Computational notes on a nanobody against RecU

The target is the Holliday junction resolvase RecU from Staphylococcaceae.

Target sequence: MAVRNVNTSNRGKWLEDAITACNRMYSLKGVAQIDKIATPMKPKSRSGQVIGAKYTEKSTVDFVGTLKGGRSIAFDTKQCKAPRMPLTNIKQHQIDYLTKVHELGGEAFLLILFTTENELYKLDISQLNVLGKELTRQSIPLQWFRDNLEPIRSGNGVIYDYLEGLVD

Starting nanobody: QVQLQESGGGLVQAGGSLRLSCAASGSIFRLILIGWYRQAPGKEREFVAGINGDGRTKYADSVKGRFTISRDNDTVYLQMNSLKPEDTAVYYCAAVERPGGGGGRDELYWGQGTQVTVSS

Predicted starting complex, target first:
């Protein structure tokens, strides 16, 4: 079939799909307007002549938007099969973007789903930056999330109420 | 372009079971998540259960262990066991469609709803 293996790269997109549904519900409820940012394509060129195209790294994150009241919000989503989140899953440009949003007074974080355990956590960029300085390891274990954060639950009409506490 | 048709609602005594069906039609190739929501009188619409194209599922805590969502091609089912009066609501089928290409806004479509009434 012509589409064999085309959708293999879309495995594990459950979290993005679920968050998209949450964002639509938040918009309908007047709580937030949050949109997914496309992965851009840039032409390949040599001496100013286009020779092809390829997907580029985003300079931003997966989701950006505005909360009721006007505060900026930005975040990425990550899925982990193993009970650890590898720090290599987080690209430096994502950290830089989220850090800047946080410095400007916005809400900036990661949503991390441990797919085997079916536990979702919100990790603020400020916490990630502290962890990056303190850890001698290349990953953050699930037990750290359980000890230091509350799992995100369904509620207030959404699959994952990840805006709980941010929008009253 | 996407149309959702619910069926299977009705009146049942507490402890009983019902099976809801949601048939999707139209431009359904791009449906990536189908789920059930419910709304009791005077309350906001709340999530019940969802299933994506890979068969992954999510349930609200209030129904976990009692409700089972499943999918057969274009139809999504919600098997509701051990029903309680608190489950009384209009149940809505909902679907997320990805418009294609990166960065597009996904659409959320609703069915017309089917009444489930659980008497004590």
């Amino acid at each position: 079939m012509a589409v064999r293996n085309v959708n293999t790269s879309n495995r594990g997109k459950w979290l993005e799909d679920a968050i998209t549904a949450c964002n639509r519900m938040y918009s309908l409820k007047g709580v937030a307007q949050i949109d997914k940012i496309a992965t851009p394509m840039k032409p390949k060129s040599r001496s100013g002549q286009v020779i092809g195209a390829k997907y580029t790294e985003k300079s931003t994150v997966d989701f950006v938007g505005t909360l009721k009241g006007g505060r900026s919000i930005a975040f990425d989503t990550k899925q982990c099969k193993a009970p650890r989140m590898p720090l290599t899953n987080i690209k430096q440009h994502q950290i830089d973007y989220l850090t800047k949003v946080h410095e400007l007074g916005g809400e900036a974080f990661l949503l991390i789903l441990f797919t085997t355990e079916n536990e979702l956590y919100k990790l603020d960029i400020s916490q990630l930056n502290v962890l990056g300085k303190e850890l001698t390891r290349q990953s953050i274990p699930l037990q750290w999330f359980r000890d230091n954060l509350e799992p995100i639950r369904s509620g207030n009409g959404v699959i994952y109420d990840y805006l709980e506490g941010l929008v009253d | 372009q996407v149309q959702l048709q619910e069926s299977g609602g009705g009146l049942v005594q507490a402890g009983g079971s019902l099976r809801l069906s949601c048939a999707a039609s139209g431009s359904i190739f791009r449906l990536i998540l189908i789920g059930w929501y419910r709304q009791a009188p005077g309350k906001e619409r709340e999530f019940v259960a969802g299933i994506n194209g890979d068969g992954r599922t999510k349930y609200a805590d209030s129904v976990k262990g009692r409700f089972t969502i499943s999918r057969d091609n274009d139809t999504v089912y919600l098997q509701m066991n051990s029903l309680k009066p608190e489950d009384t609501a209009v149940y809505y089928c909902a679907a997320v469609e990805r418009p294609g290409g990166g960065g597009g806004r996904d659409e959320l479509y609703w069915g017309q709803g089917t009444q489930v009434t659980v008497s004590s």

Everything reported here about structure and binding is computed; none of it has been measured in a laboratory. Residues are numbered sequentially along each chain as shown, not by an antibody scheme.

Trial 1 makes one mutation, G50E, in CDR2, the second of the nanobody's three binding loops. The calculation disfavors it strongly, and the reference stays as it is. In the reference, the binder's Gly50 only grazes the target's Trp14, a helix residue. With Glu50 the model no longer settles on a trustworthy placement, so no new contacts can be read. A likely reason is that glutamate brings bulk and a negative charge to a spot beside a large nonpolar ring, where glycine took up almost no room.

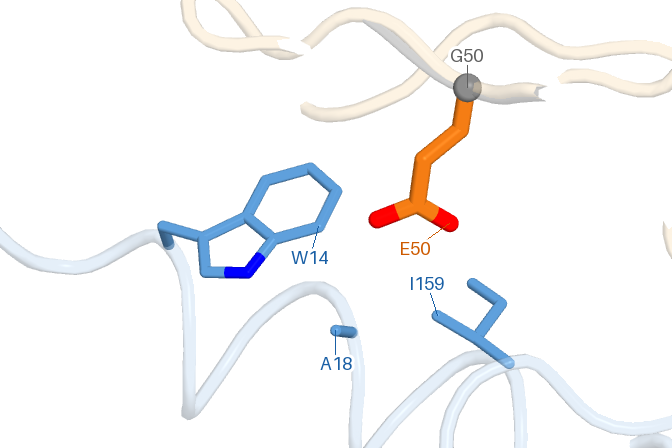
Close-up of G50E laid onto the earlier design's pose, with the old side chain in gray, the new one in orange and the target's Trp14, Ala18 and Ile159 in blue. Only one of the repeated predictions is pictured each time, with dashes for its possible hydrogen bonds; the description keeps to bonds found in a majority of the models.

Trial 2 combines L33D in CDR1 with N52H in CDR2. The pair is a far poorer predicted binder than the reference and is dropped. The binder's Leu33 sits against the target's Trp14, Asp17 and Ile159, while its Asn52 rests on Trp14. With both mutations the predicted placement is unreliable. Asp33 puts a negative charge among nonpolar neighbors and close to the target's own Asp17, which probably hurts, but the share owed to His52 can't be separated here.

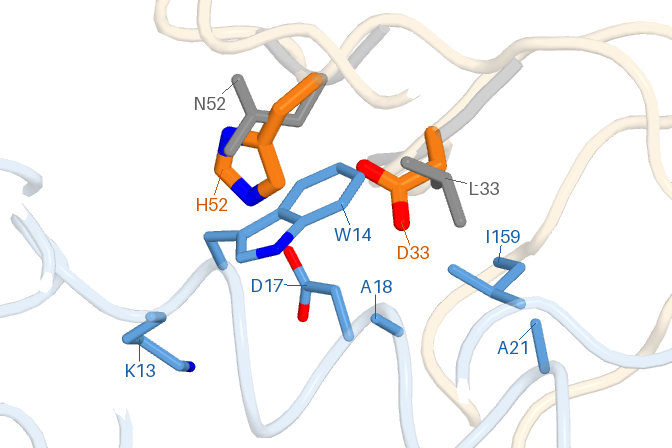
Close-up of L33D and N52H laid onto the earlier design's pose, near the target's Lys13, Trp14, Asp17, Ala18, Ala21 and Ile159.

Trial 3 makes four mutations: G50Y, N52W and K58F in CDR2, and G102Y in CDR3. Together they are predicted to weaken binding, by a clear margin though less drastically than the mutations before them, and the reference is kept. In the reference, the binder's Asn52 and Lys58 both lie on the target's Trp14, and Lys58 also reaches Ile159 and Tyr160; Gly102 has no steady contact. The new side chains can't be placed with confidence. Four large aromatic rings replacing smaller or more flexible residues may simply crowd the surface, though the trial doesn't show which one matters most.

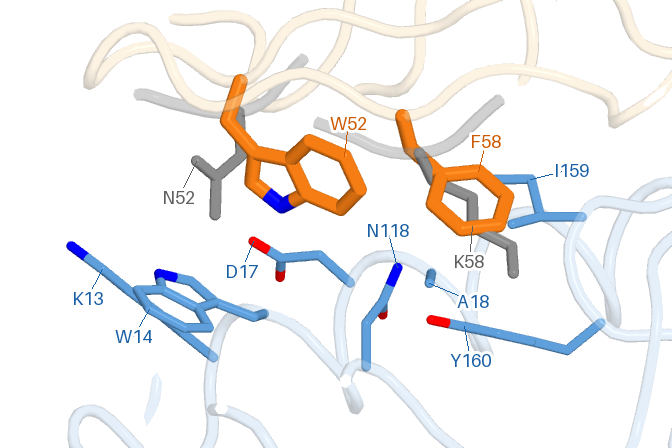
Close-up of K58F and N52W, with the target's Lys13, Trp14, Asp17, Ala18, Asn118, Ile159 and Tyr160.

Trial 4 tests R105P in CDR3. The calculation sees hardly any difference, and the reference is unchanged. The binder's Arg105 makes only a glancing contact with the target's Gln33, and Pro105 makes none that lasts. Elsewhere, the side chain of the binder's Arg98 gains a hydrogen bond to the backbone of the target's Ser9, while the binder's Tyr37 loses its contact with Met25. A side chain that does so little probably leaves little to lose.

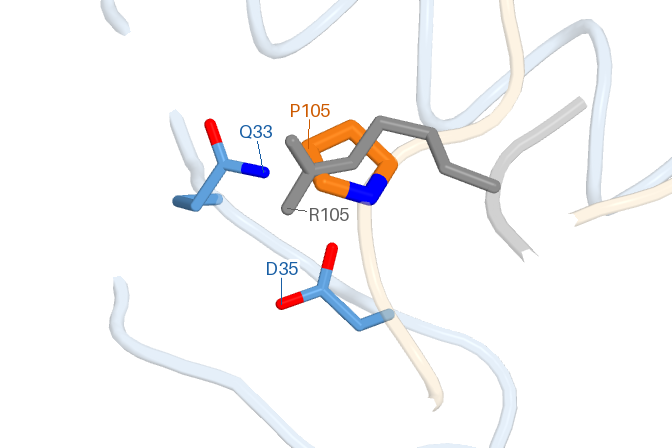
Close-up of R105P, with the target's Gln33 and Asp35.

Trial 5 pairs L33Q in CDR1 with R105L in CDR3. This is a much poorer predicted binder, and neither mutation is carried forward. The binder's Leu33 again gives up its place against Trp14, Asp17 and Ile159, and the model finds no dependable placement for the new design. Glutamine is uncharged but still polar, so it likely suits these nonpolar neighbors less well than leucine. Position 105 has tolerated proline, but leucine there hasn't been tried alone, so the blame stays shared.

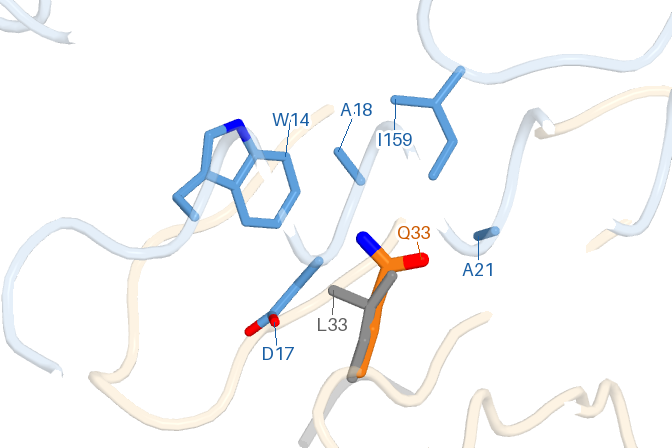
Close-up of L33Q laid onto the earlier design's pose, with the target's Trp14, Asp17, Ala18, Ala21 and Ile159.

Trial 6 changes position 33 by itself, with L33E. Binding is predicted to weaken greatly, and the reference stands. Here the effect belongs to one residue: replacing the binder's Leu33 is enough to cost the model its confident placement. Glutamate would set a negative charge beside the target's Trp14 and Ile159, and near the like-charged Asp17, which plausibly explains the loss.

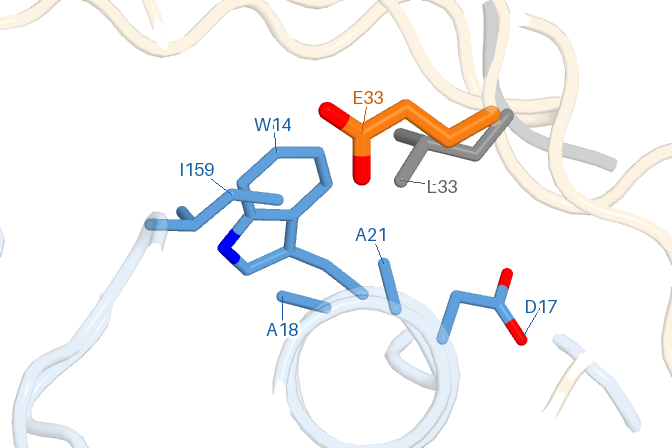
Close-up of L33E laid onto the earlier design's pose, with the target's Trp14, Asp17, Ala18, Ala21 and Ile159.

Trial 7 makes the single mutation R56Y in CDR2. It is strongly favored by the calculation, and Tyr56 enters the reference. Both the old arginine and the new tyrosine lie on the target's Trp14, so the partner is the same and only the kind of contact differs. An aromatic ring probably suits tryptophan better than a charged, flexible chain does. The gain comes even though the binder's Tyr37 loses its contact with Met25.

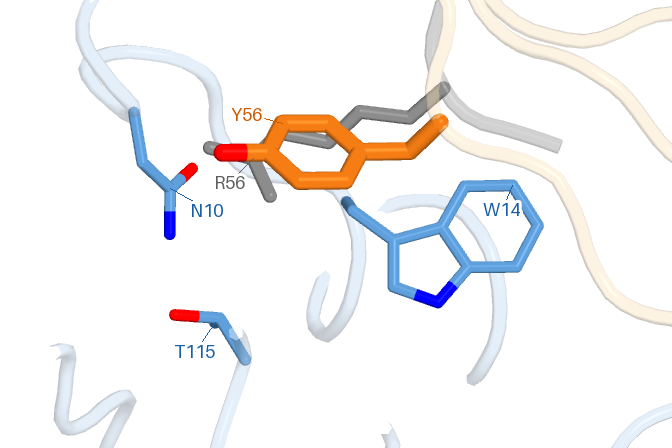
Close-up of R56Y, with the target's Asn10, Trp14 and Thr115.

Trial 8 brings in G53S in CDR2 with V96T, G104T and L108I in CDR3. The set is a better predicted binder, and all four mutations join the reference. The binder's Ser53 forms a hydrogen bond with the target's Lys13, where Gly53 had only brushed Met1. Thr96 touches Thr20 and Arg24 as well as the Ala21 that Val96 already met. Ile108 keeps leucine's contacts with Arg24 and Met25, and Thr104 has no steady contact. The whole pose also shifts, and the backbones of the binder's Glu97 and Glu107 each gain a hydrogen bond to Arg24. The new polar contacts may help, but the credit belongs to the group.

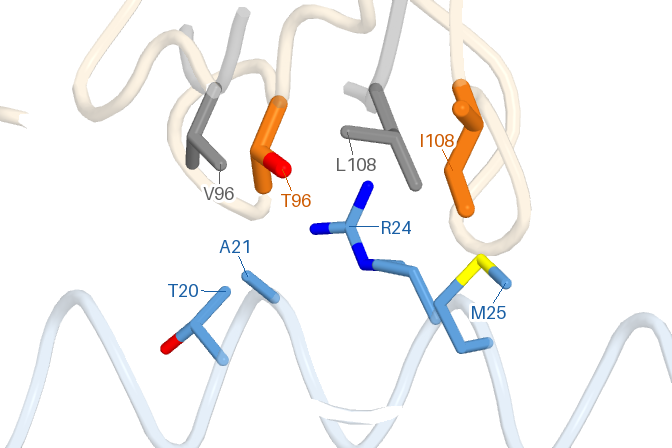
Close-up of L108I and V96T, with the target's Thr20, Ala21, Arg24 and Met25.

Trial 9 returns to position 105 with R105S. The predicted result is essentially level, and the reference keeps its arginine. Neither Arg105 nor Ser105 holds a steady contact with the target, which fits the small effect. The backbone hydrogen bond from the binder's Glu107 to the target's Arg24 disappears, apparently at little cost.

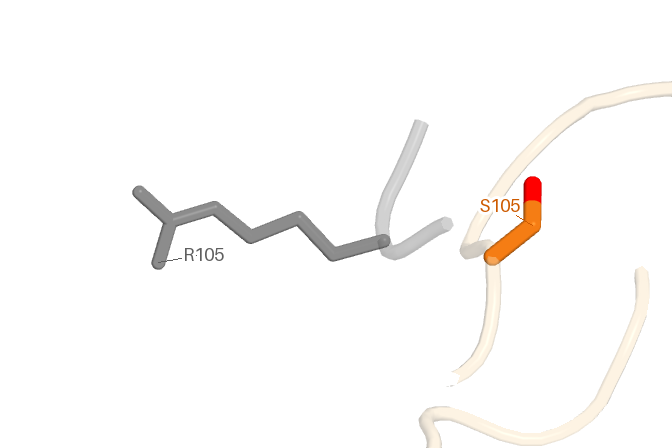
Close-up of R105S, with the old binder laid onto the new pose and no target residue close enough to be drawn.

Trial 10 alters four positions: I32D and L33R in CDR1, Y56G in CDR2 and R98Y in CDR3. The combination is strongly disfavored by the calculation and goes no further. In the reference, the binder's Ile32 lies on the target's Asp17 and Thr20, Leu33 on Trp14, Asp17, Ala18 and Ile159, and Tyr56 on Trp14, while Arg98 just grazes Arg24. None of the replacements can be placed reliably. Three of the mutations remove a nonpolar or aromatic side chain that was in contact, which is probably a large part of the trouble, though the trial can't divide it among them.

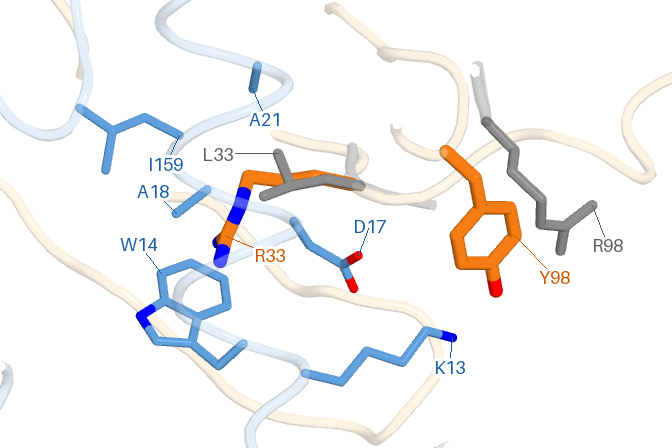
Close-up of L33R and R98Y laid onto the earlier design's pose, with the target's Lys13, Trp14, Asp17, Ala18, Ala21 and Ile159.

Trial 11 makes Y56R and K58Y in CDR2 along with G100Y and R105A in CDR3. It is predicted to bind far more weakly, and the reference holds. Y56R restores the starting design's arginine, giving up the aromatic ring on the target's Trp14. K58Y replaces a lysine that touches Trp14, Ile159 and Tyr160. Gly100 and Arg105 had no steady contacts to lose. The new placement isn't dependable; losing the ring at 56 is a likely contributor, not a proven sole cause.

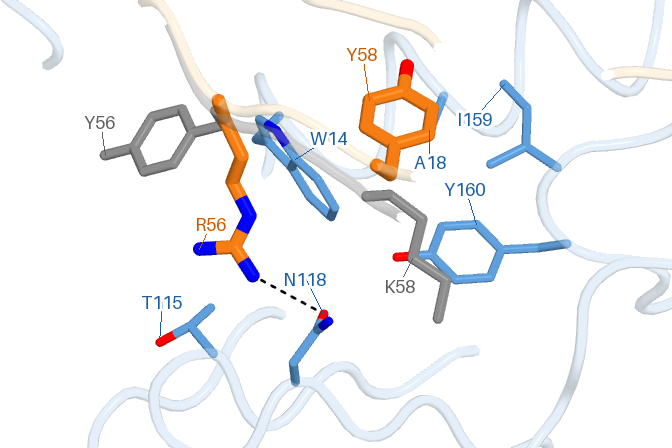
Close-up of K58Y and Y56R, with the target's Trp14, Ala18, Thr115, Asn118, Ile159 and Tyr160.

Trial 12 joins I32S in CDR1, K58V in CDR2, and E97W and D106S in CDR3. The result is a much poorer predicted binder, so the reference remains. This time the contacts can be read. The binder's Ser32 only skims Asp17, Val58 keeps Trp14 but loses Ile159 and Tyr160, and Trp97 lacks the backbone hydrogen bond that Glu97 made to Arg24. Ser106, like Asp106, touches the target only lightly. New contacts do appear, including a salt bridge from the binder's Arg98 to the target's Asp17, but they don't make up for the losses. Shorter side chains at 32 and 58 probably reach less of the surface.

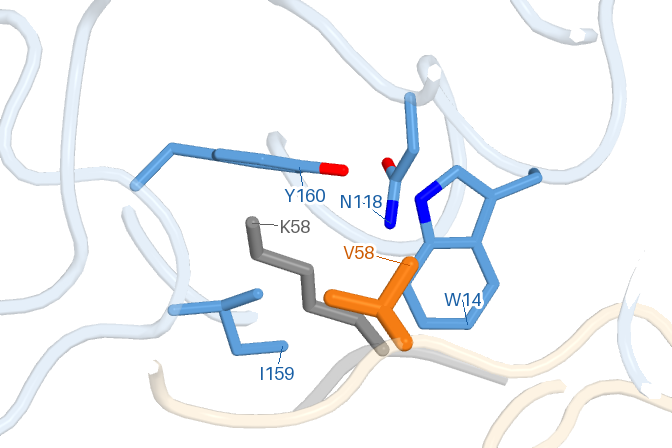
Close-up of K58V, with the target's Trp14, Asn118, Ile159 and Tyr160.

Trial 13 combines G50N and D54E in CDR2 with R98E and R105S in CDR3. The calculation disfavors the set heavily, and nothing is kept. The binder's Gly50, Asp54 and Arg98 make only light contacts, with Trp14, with Asn10 and Lys13, and with Arg24 respectively. No new contact can be read with confidence. Since R105S made little difference alone, suspicion falls on the other three, but the contacts don't say which.

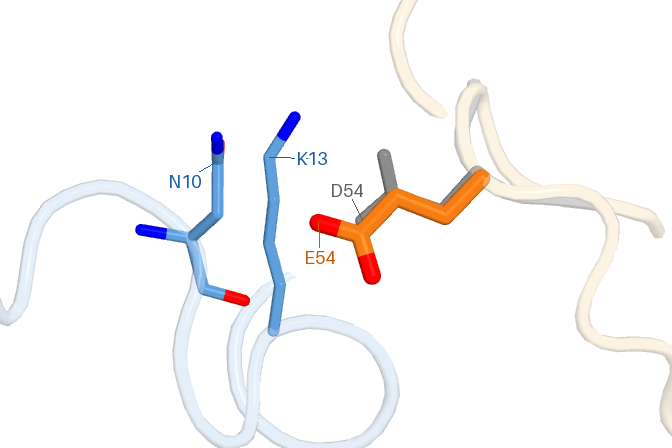
Close-up of D54E laid onto the earlier design's pose, with the target's Asn10 and Lys13.

Trial 14 tests I32L in CDR1 with E97R in CDR3. Binding is predicted to weaken greatly, and the reference is retained. The binder's Leu32 only lightly touches Asp17 and Thr20, which Ile32 had packed against, and Arg97 loses the backbone hydrogen bond to Arg24. Thr96 and Pro99 also let go of Thr20. An arginine brought near the target's Arg24 may be repelled by its like charge, but the two mutations aren't separated.

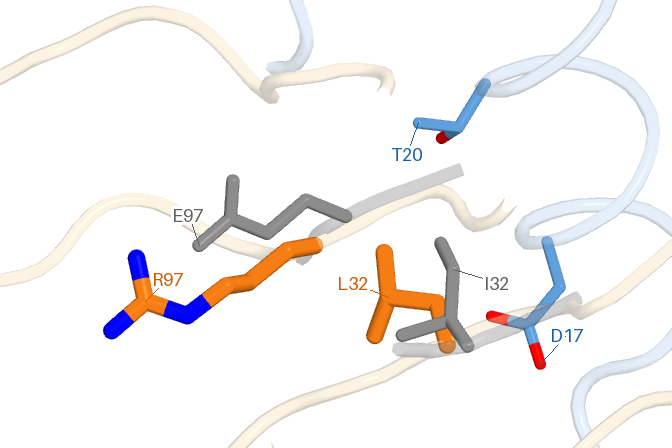
Close-up of I32L and E97R, with the target's Asp17 and Thr20.

Trial 15 is the single mutation N52D in CDR2. It makes a far poorer predicted binder, and Asn52 stays. That asparagine lies against the target's Trp14 and Asp17 and hydrogen-bonds to Asp17. Aspartate is similar in size but negatively charged, so repulsion from Asp17 is the likely problem. The model offers no reliable placement for it.

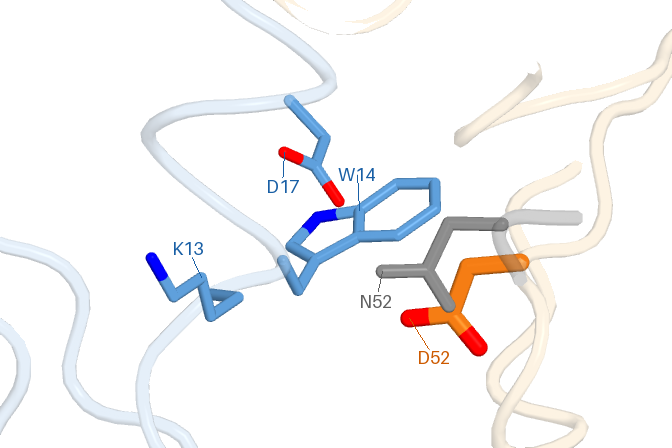
Close-up of N52D, with the target's Lys13, Trp14 and Asp17.

Trial 16 pairs P99L with D106V, both in CDR3. The pair is predicted to strengthen binding, and both mutations enter the reference. The binder's Leu99 gives up proline's contact with the target's Thr20, while Val106 now packs against Thr20 and Arg24, where Asp106 had barely met Arg24. The pose shifts again: Tyr56 adds Thr115 to its contacts and its side chain hydrogen-bonds to that residue's backbone, and the backbone of Thr57 hydrogen-bonds to Asn118. Some older contacts go, including the hydrogen bond from Asn52 to Asp17. Valine's nonpolar surface may explain the better packing at 106, but the two mutations were made together.

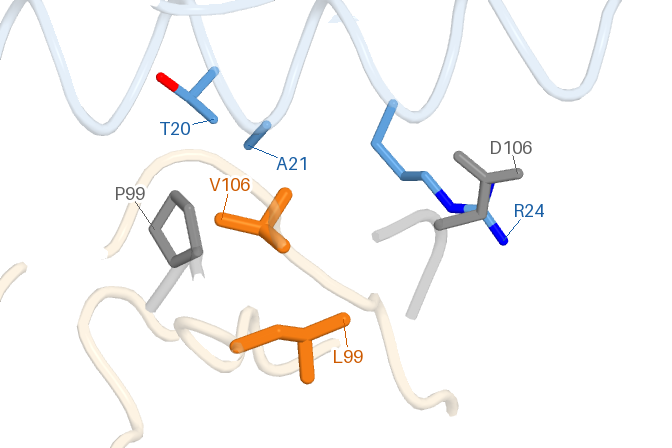
Close-up of D106V and P99L, with the old binder laid onto the new pose and the target's Thr20, Ala21 and Arg24.

The reference now standing is the best design of the series, and a far better predicted binder than the starting one. It carries G53S, R56Y, V96T, P99L, G104T, D106V and L108I.

Final nanobody: QVQLQESGGGLVQAGGSLRLSCAASGSIFRLILIGWYRQAPGKEREFVAGINSDGYTKYADSVKGRFTISRDNDTVYLQMNSLKPEDTAVYYCAATERLGGGGTRVEIYWGQGTQVTVSS

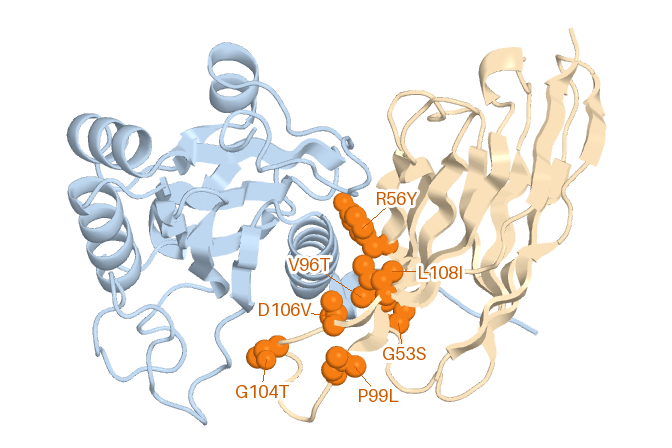
The whole final complex, with the target in pale blue, the binder in pale orange and the side chains that differ from the start shown as orange spheres.

What the predictions favor for this target is a binder built around the helix residue Trp14. At binder position 33 they favor leucine, nonpolar and touching Trp14, Ala18 and Ile159; glutamate fails there alone, and aspartate, glutamine and arginine fail in combinations. At 56 they favor tyrosine, whose ring lies on Trp14 and also reaches Thr115 and Asn118. At 52 they favor neutral asparagine, and a negative charge near the target's Asp17 is best avoided. Glycine at 50 seems to matter for its smallness, since glutamate there is costly alone.

Other lessons are less certain, because the mutations came in groups. Isoleucine at 32 and lysine at 58 look worth keeping, as every set that replaced them did worse. Around the target's Thr20, Arg24 and Met25, the best design uses threonine at 96, valine at 106 and isoleucine at 108, with Glu107 forming a salt bridge to Arg24. Position 105 carries little of the interface: proline and serine each leave the prediction about level, so effort is better spent elsewhere.